The target is L-rhamnose mutarotase.

Target sequence: MPRVSFELRIDPARLDDYLARHSPVWPEMLAEIAASGRRNYSLFLGEGGRLVGYYEVDDDVAAQAYLAASEIATRWEAEMAPFFLGLDGRPDQAATALTEIFHLEDQLAESGSSPVPTTAESRAQ

Starting minibinder: MSFEEELERLIEDNFERGIPIAVVAAHVAKAPDSRNARIAERLLKENGFNRLAAAIKQRRKKYEREEAQ

The predicted pose of the binder on its target:
Amino acid sequence: MPRVSFELRIDPARLDDYLARHSPVWPEMLAEIAASGRRNYSLFLGEGGRLVGYYEVDDDVAAQAYLAASEIATRWEAEMAPFFLGLDGRPDQAATALTEIFHLEDQLAESGSSPVPTTAESRAQ
Amino acid sequence: MSFEEELERLIEDNFERGIPIAVVAAHVAKAPDSRNARIAERLLKENGFNRLAAAIKQRRKKYEREEAQ
């Protein structure tokens, strides 16, 4: 399942309010996130209001199309937008996409492979 | 109208006429191969659609793997 990570900056003066809004997130917004196919979704807060998001999803183009058509997600994003620094008015599209440079299980699978070149048998399905 | 020309038009309409981003995203979801996915990725990055660009990049890589088989 593909992995996605992104970064935003929260206004440090408004961090406490931002955190309170996520404890809890609206139940109906939680349902919309799940319905979009995104899973293992976490937000991490660093120094200076750095916000790093991570989730897994089979098709994030489809997930973004679903959430963009959702009235609930649209209202949530509109309420969250004032918390972010440096935005052009689209918090869901203004986030910096992060590149994955390391994934342990991928590399373990490669190093655990036979030194003999593998055939395509295990991928025939 | 080509996939690229229609995407350019929808991006312009989003900025100028305020059409919903859902319409842009739905068209991007129709990219049928790695070539069109690469075009969409470039146009979306150039116009500030960063998360949608990242999403189509993942689909482009999937297409490239499939096309290389």

All structures and binding outcomes here are predictions from modeled complexes, not measurements.

## Round 1

Q: Which direction does predicted binding move with A25F+F49W?

A: Upward, and both edits carry forward. In the binder's second helix, A25 contacts only target A65, whereas F25 also reaches Q64, A68 and Q93. Binder loop residue 49 touches target Q93 either way, and binder N14 loses its hydrogen bond to target R90. The new ring's wider coverage plausibly helps, but the paired edits cannot be credited separately.

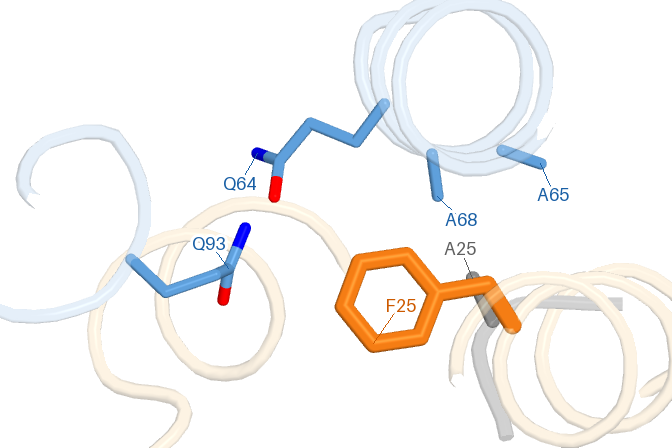
A25F beside target Q64, A65, A68 and Q93, with the old side chain gray, the new one orange and target residues blue. Only one of the repeated predictions is pictured each time, with dashes for its possible hydrogen bonds; the text counts only contacts that most of the models share.

## Round 2

Q: Is I56V a neutral edit as far as predicted binding goes?

A: No, it is beneficial and is kept. In the binder's fourth helix, isoleucine and valine both rest against target V61. The smaller side chain may fit more comfortably, but the unchanged contacts do not explain the gain.

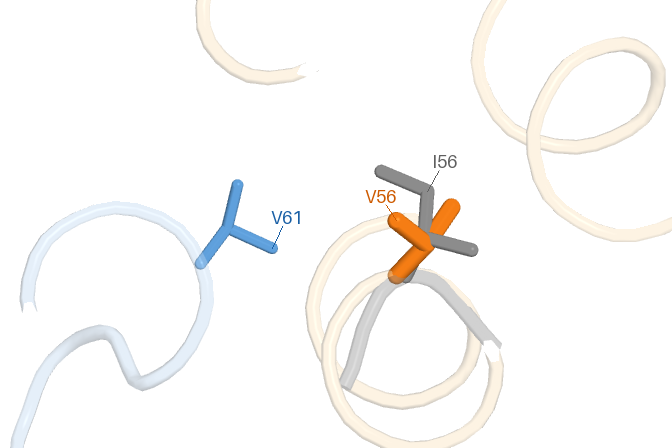
I56V beside target V61.

## Round 3

Q: Does the K57R variant bind the target better or worse than the best design so far?

A: Neither; predicted binding is about equal, so binder K57 stays. Neither side chain makes lasting contact with the target from this fourth-helix position, which probably explains why exchanging positive residues matters little.

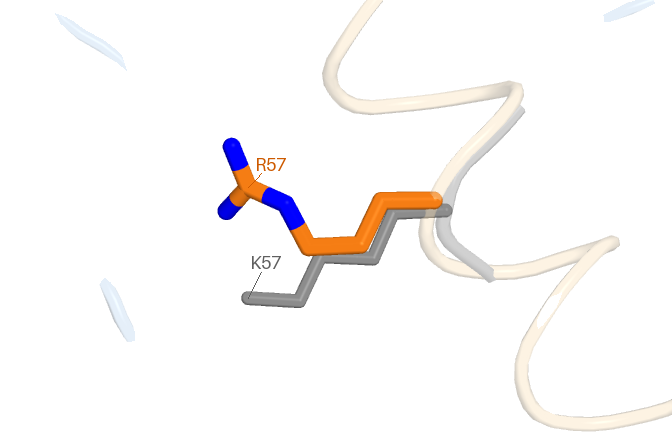
K57R, with no target residue near enough to draw.

## Round 4

Q: Is L52K+A55S an upgrade?

A: No, it is a large predicted downgrade. In the binder's fourth helix, L52 nestles against target V61 and Q64 while its backbone hydrogen-bonds to Q64 and Q93. K52 retains only the Q64 packing. Binder S55 gains hydrogen bonds to target D60 and Q64 but loses alanine's V61 contact. Putting a charge in leucine's place is a likely cost, though either edit could contribute.

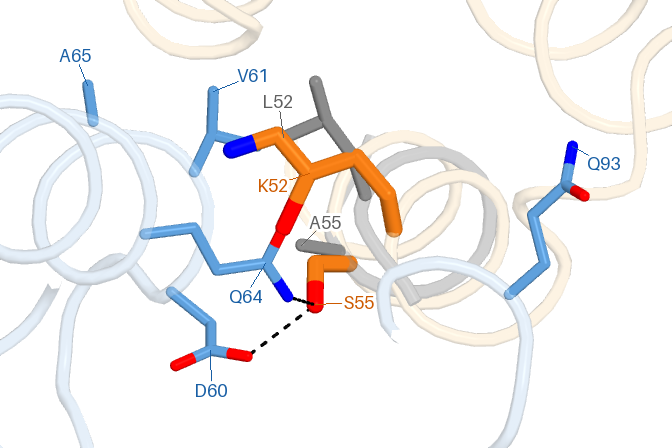
L52K+A55S beside target D60, V61, Q64, A65 and Q93.

## Round 5

Q: Would you keep the A22I+L52Q variant or drop it?

A: Drop it; predicted binding suffers badly. In the binder's second helix, I22 adds target A65 to alanine's contacts with A68 and A69. Binder Q52 hydrogen-bonds to the backbone of target Q93 but gives up V61 and Q64. Losing leucine again looks costly, although A22I may share the blame.

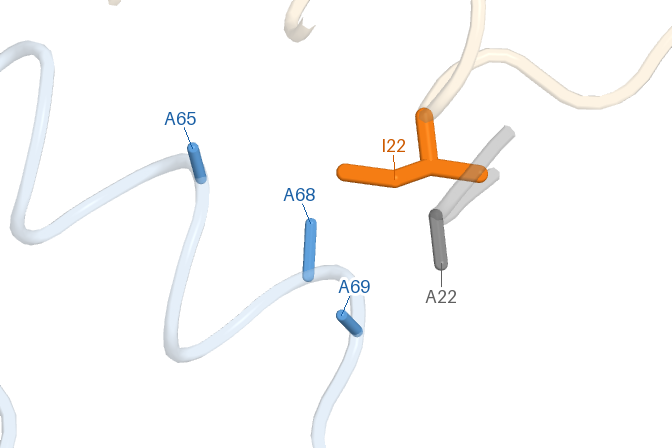
A22I beside target A65, A68 and A69.

## Round 6

Q: Does R59Q leave binding intact?

A: No, it impairs predicted binding. Binder R59, in the fourth helix, forms a salt bridge with target D59 and leans on target V61. Neutral glutamine only grazes the aspartate, suggesting that charge and reach matter here.

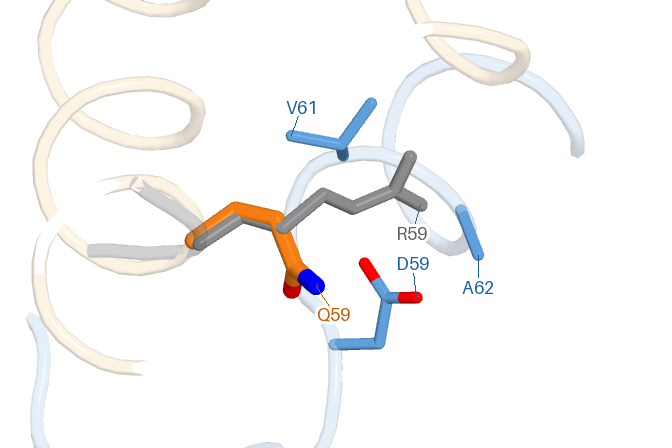
R59Q beside target D59, V61 and A62.

## Round 7

Q: Which way does binding move with V28A+R51Q?

A: Nowhere; the prediction stays about flat, and neither edit is kept. Binder R51, in the fourth helix, lies against target F6, D92, Q93, A95 and A97 and hydrogen-bonds to Y55, but sits near the target's positive R38. Glutamine removes that like-charge pairing and bonds to the target backbone at Q93 and A95, while losing F6 and Y55. In the binder's second helix, V28A removes a faint contact with target V61. Gains and losses may cancel.

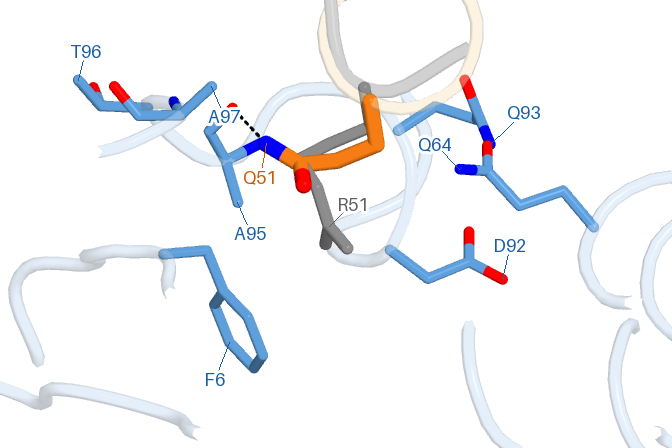
R51Q beside target F6, Q64, D92, Q93, A95, T96 and A97.

## Round 8

Q: Is L52T neutral for binding?

A: No, it is predicted to be detrimental. Threonine hydrogen-bonds to target Q64 and Q93 but lacks leucine's packing against V61 and Q64. This lone edit suggests that polar bonds cannot replace nonpolar bulk at binder position 52.

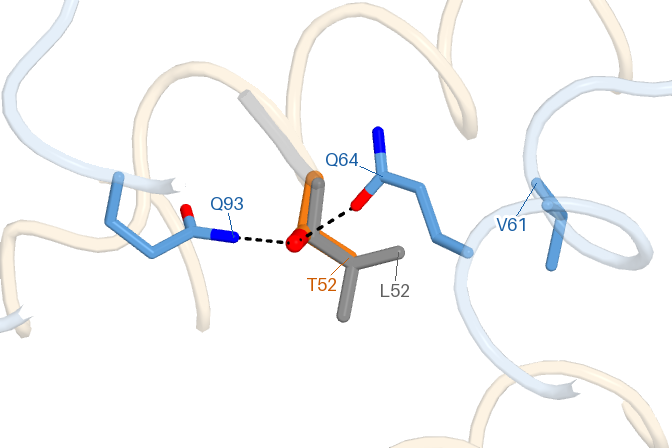
L52T beside target V61, Q64 and Q93.

## Round 9

Q: Is binding stronger or weaker with R59K than in the best design so far?

A: Neither; the two look about equal in the prediction, so binder R59 stays. Lysine preserves both the salt bridge to target D59 and the contact with V61. Given glutamine's result, a long positive side chain seems to be what counts.

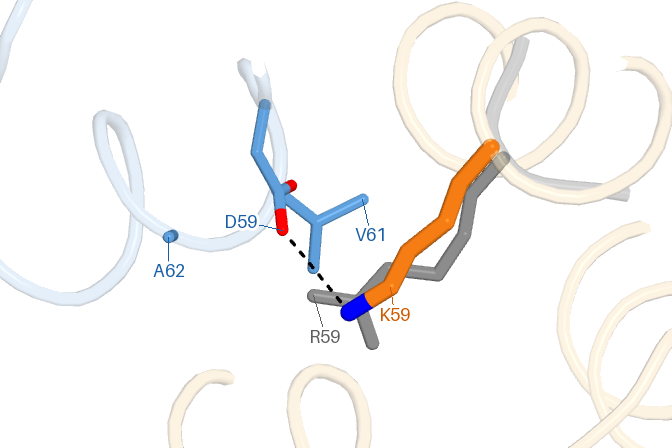
R59K beside target D59, V61 and A62.

## Round 10

Q: Does F25Q count as an upgrade?

A: No, it is a predicted downgrade. Glutamine still touches target Q64 and A65 and adds a hydrogen bond to Q64, but loses the ring's contacts with A68 and Q93. Broad coverage of this surface appears to be worth more than the added bond.

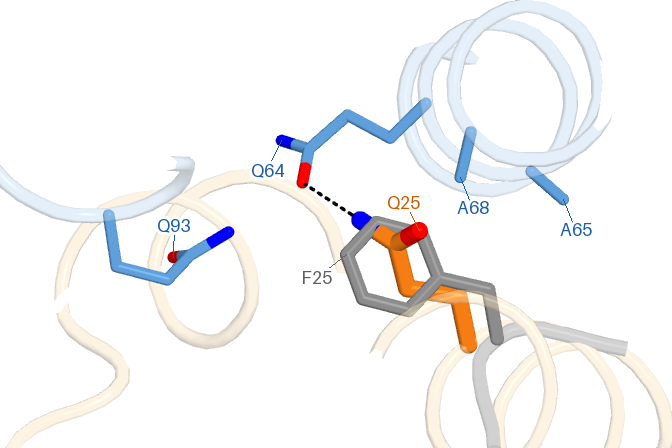
F25Q beside target Q64, A65, A68 and Q93.

## Round 11

Q: Should L52A+Q58M be kept or dropped?

A: Dropped; modeled binding suffers. Binder A52 keeps the backbone hydrogen bonds to target Q64 and Q93 but loses the side-chain packing on V61 and Q64. Farther along the helix, Q58M trades a hydrogen bond to the backbone of target R3 for contacts with P2 and V4. The result fits a need for leucine's bulk, though the edits' effects cannot be separated.

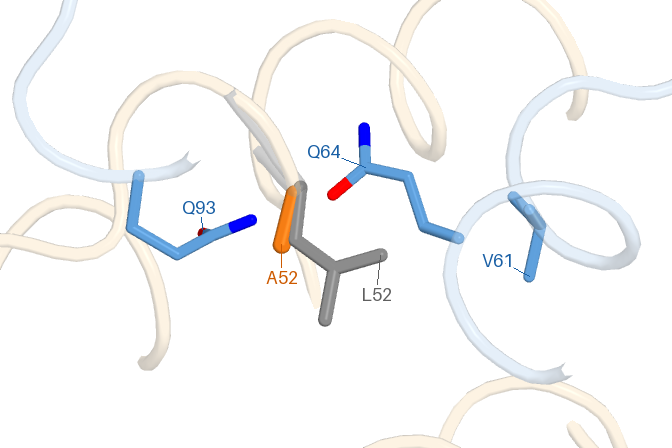
L52A beside target V61, Q64 and Q93.

## Round 12

Q: Does binding stay intact with A55R?

A: No, predicted binding is severely impaired. Binder A55 sits against target D60 and V61, whereas the arginine variant cannot be placed reliably on the target. There are thus no new contacts to interpret, but arginine may be too large for this spot despite the nearby negative charge.

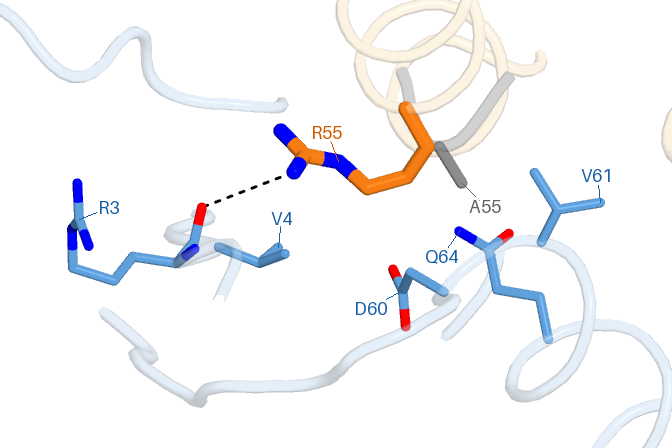
A55R with target R3, V4, D60, V61 and Q64.

## Round 13

Q: In which direction does A29E shift predicted binding?

A: Downward. In the binder's second helix, A29 only brushes target V61, while glutamate presses against V61 and A62. The added contact does not explain the decline; one possibility is the cost of drawing a charged group out of water and against nonpolar residues.

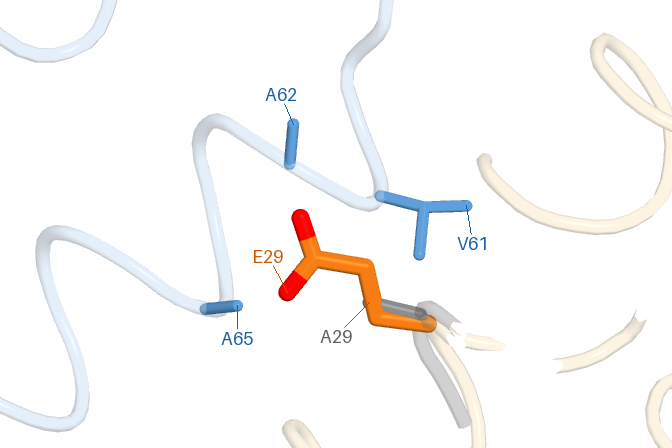
A29E beside target V61, A62 and A65.

## Round 14

Q: As far as binding goes, is F25Y neutral?

A: No, it is detrimental in the prediction. Tyrosine keeps the ring contacts with target Q64, A65 and A68 but meets Q93 through a hydrogen bond instead of packing. Binder L52 also loses touch with target V61. Accommodating the hydroxyl may disturb the neighboring fit.

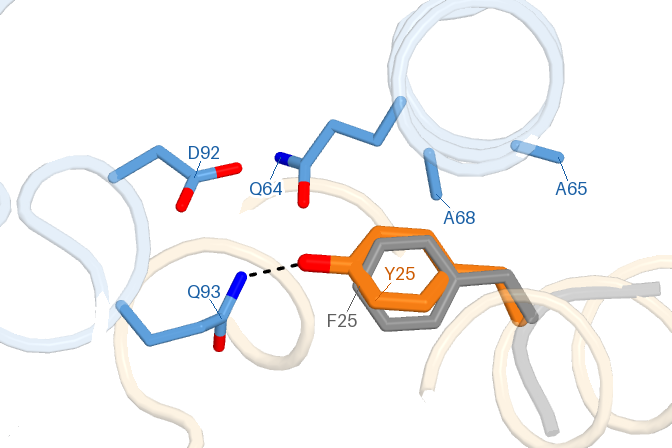
F25Y beside target Q64, A65, A68, D92 and Q93.

## Round 15

Q: With R51E, does the binder hold the target more or less tightly than the best design so far does?

A: Far less tightly, according to the prediction. Arginine's close contacts with target F6, D92, Q93, A95 and A97 become glancing ones, and the hydrogen bonds to Y55 and Q64 disappear. A negative charge might seem suited to target R38, but glutamate probably fits poorly on a partly nonpolar patch that also holds the acidic D92.

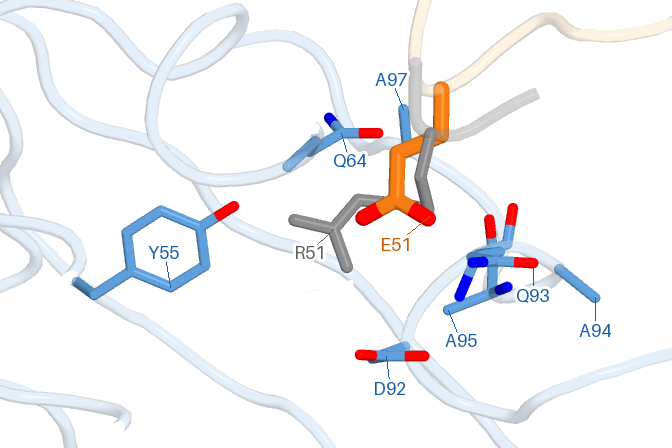
R51E beside target Y55, Q64, D92, Q93, A94, A95 and A97.

## Round 16

Q: Is R51M an upgrade?

A: Yes, it is a predicted upgrade and is kept. Methionine retains arginine's packing against target F6, D92, Q93, A95 and A97 without placing a positive charge near R38. The bond to target Y55 goes, as does binder V56's contact with target V61, but binder M51 and N50 gain hydrogen bonds to the target backbone at Q93 and A94, respectively. Glutamine is also uncharged yet misses F6, so neutrality combined with nonpolar reach is the likely advantage.

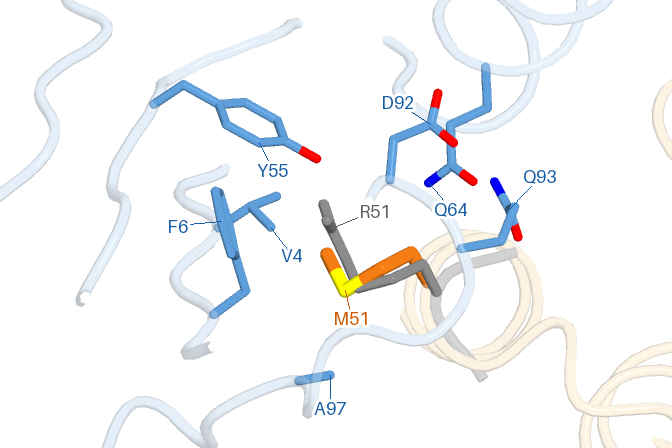
R51M beside target V4, F6, Y55, Q64, D92, Q93 and A97.

## What the predictions favor

The best design overall carries A25F+F49W+R51M+I56V. It is predicted to bind far better than the start, with a confidently modeled interface.

Final sequence: MSFEEELERLIEDNFERGIPIAVVFAHVAKAPDSRNARIAERLLKENGWNMLAAAVKQRRKKYEREEAQ

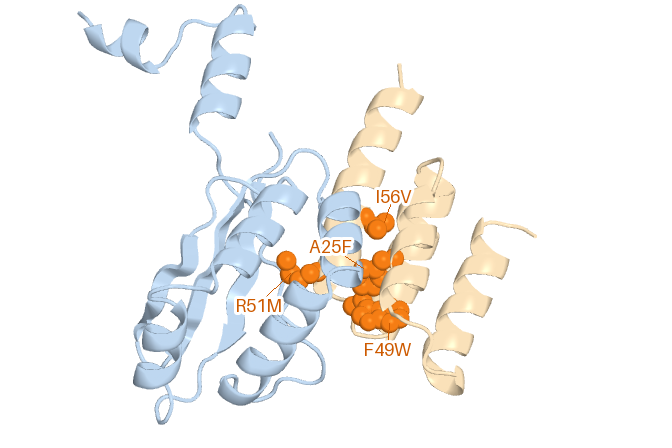
The final complex, with the target pale blue, the binder pale orange and the edited side chains as orange spheres.

The predictions favor an interface built on nonpolar side chains at binder positions 25, 51 and 52. Phenylalanine at 25 spans target Q64, A65, A68 and Q93; methionine at 51 reaches target F6 and the loop around Q93; and leucine at 52 covers target V61 and Q64. Backbone hydrogen bonds from binder residues 50 to 52 tie this region to target Q64 and Q93.

Around that center, they favor a small alanine at binder position 55, valine over isoleucine at 56, and arginine or lysine at 59 to pair with target D59. Binder W49 is retained, but its own contribution is unknown. They argue against polar replacements at binder positions 25 and 52, even ones that add hydrogen bonds, and against glutamate at 29 or 51, arginine at 55 and loss of the positive charge at 59.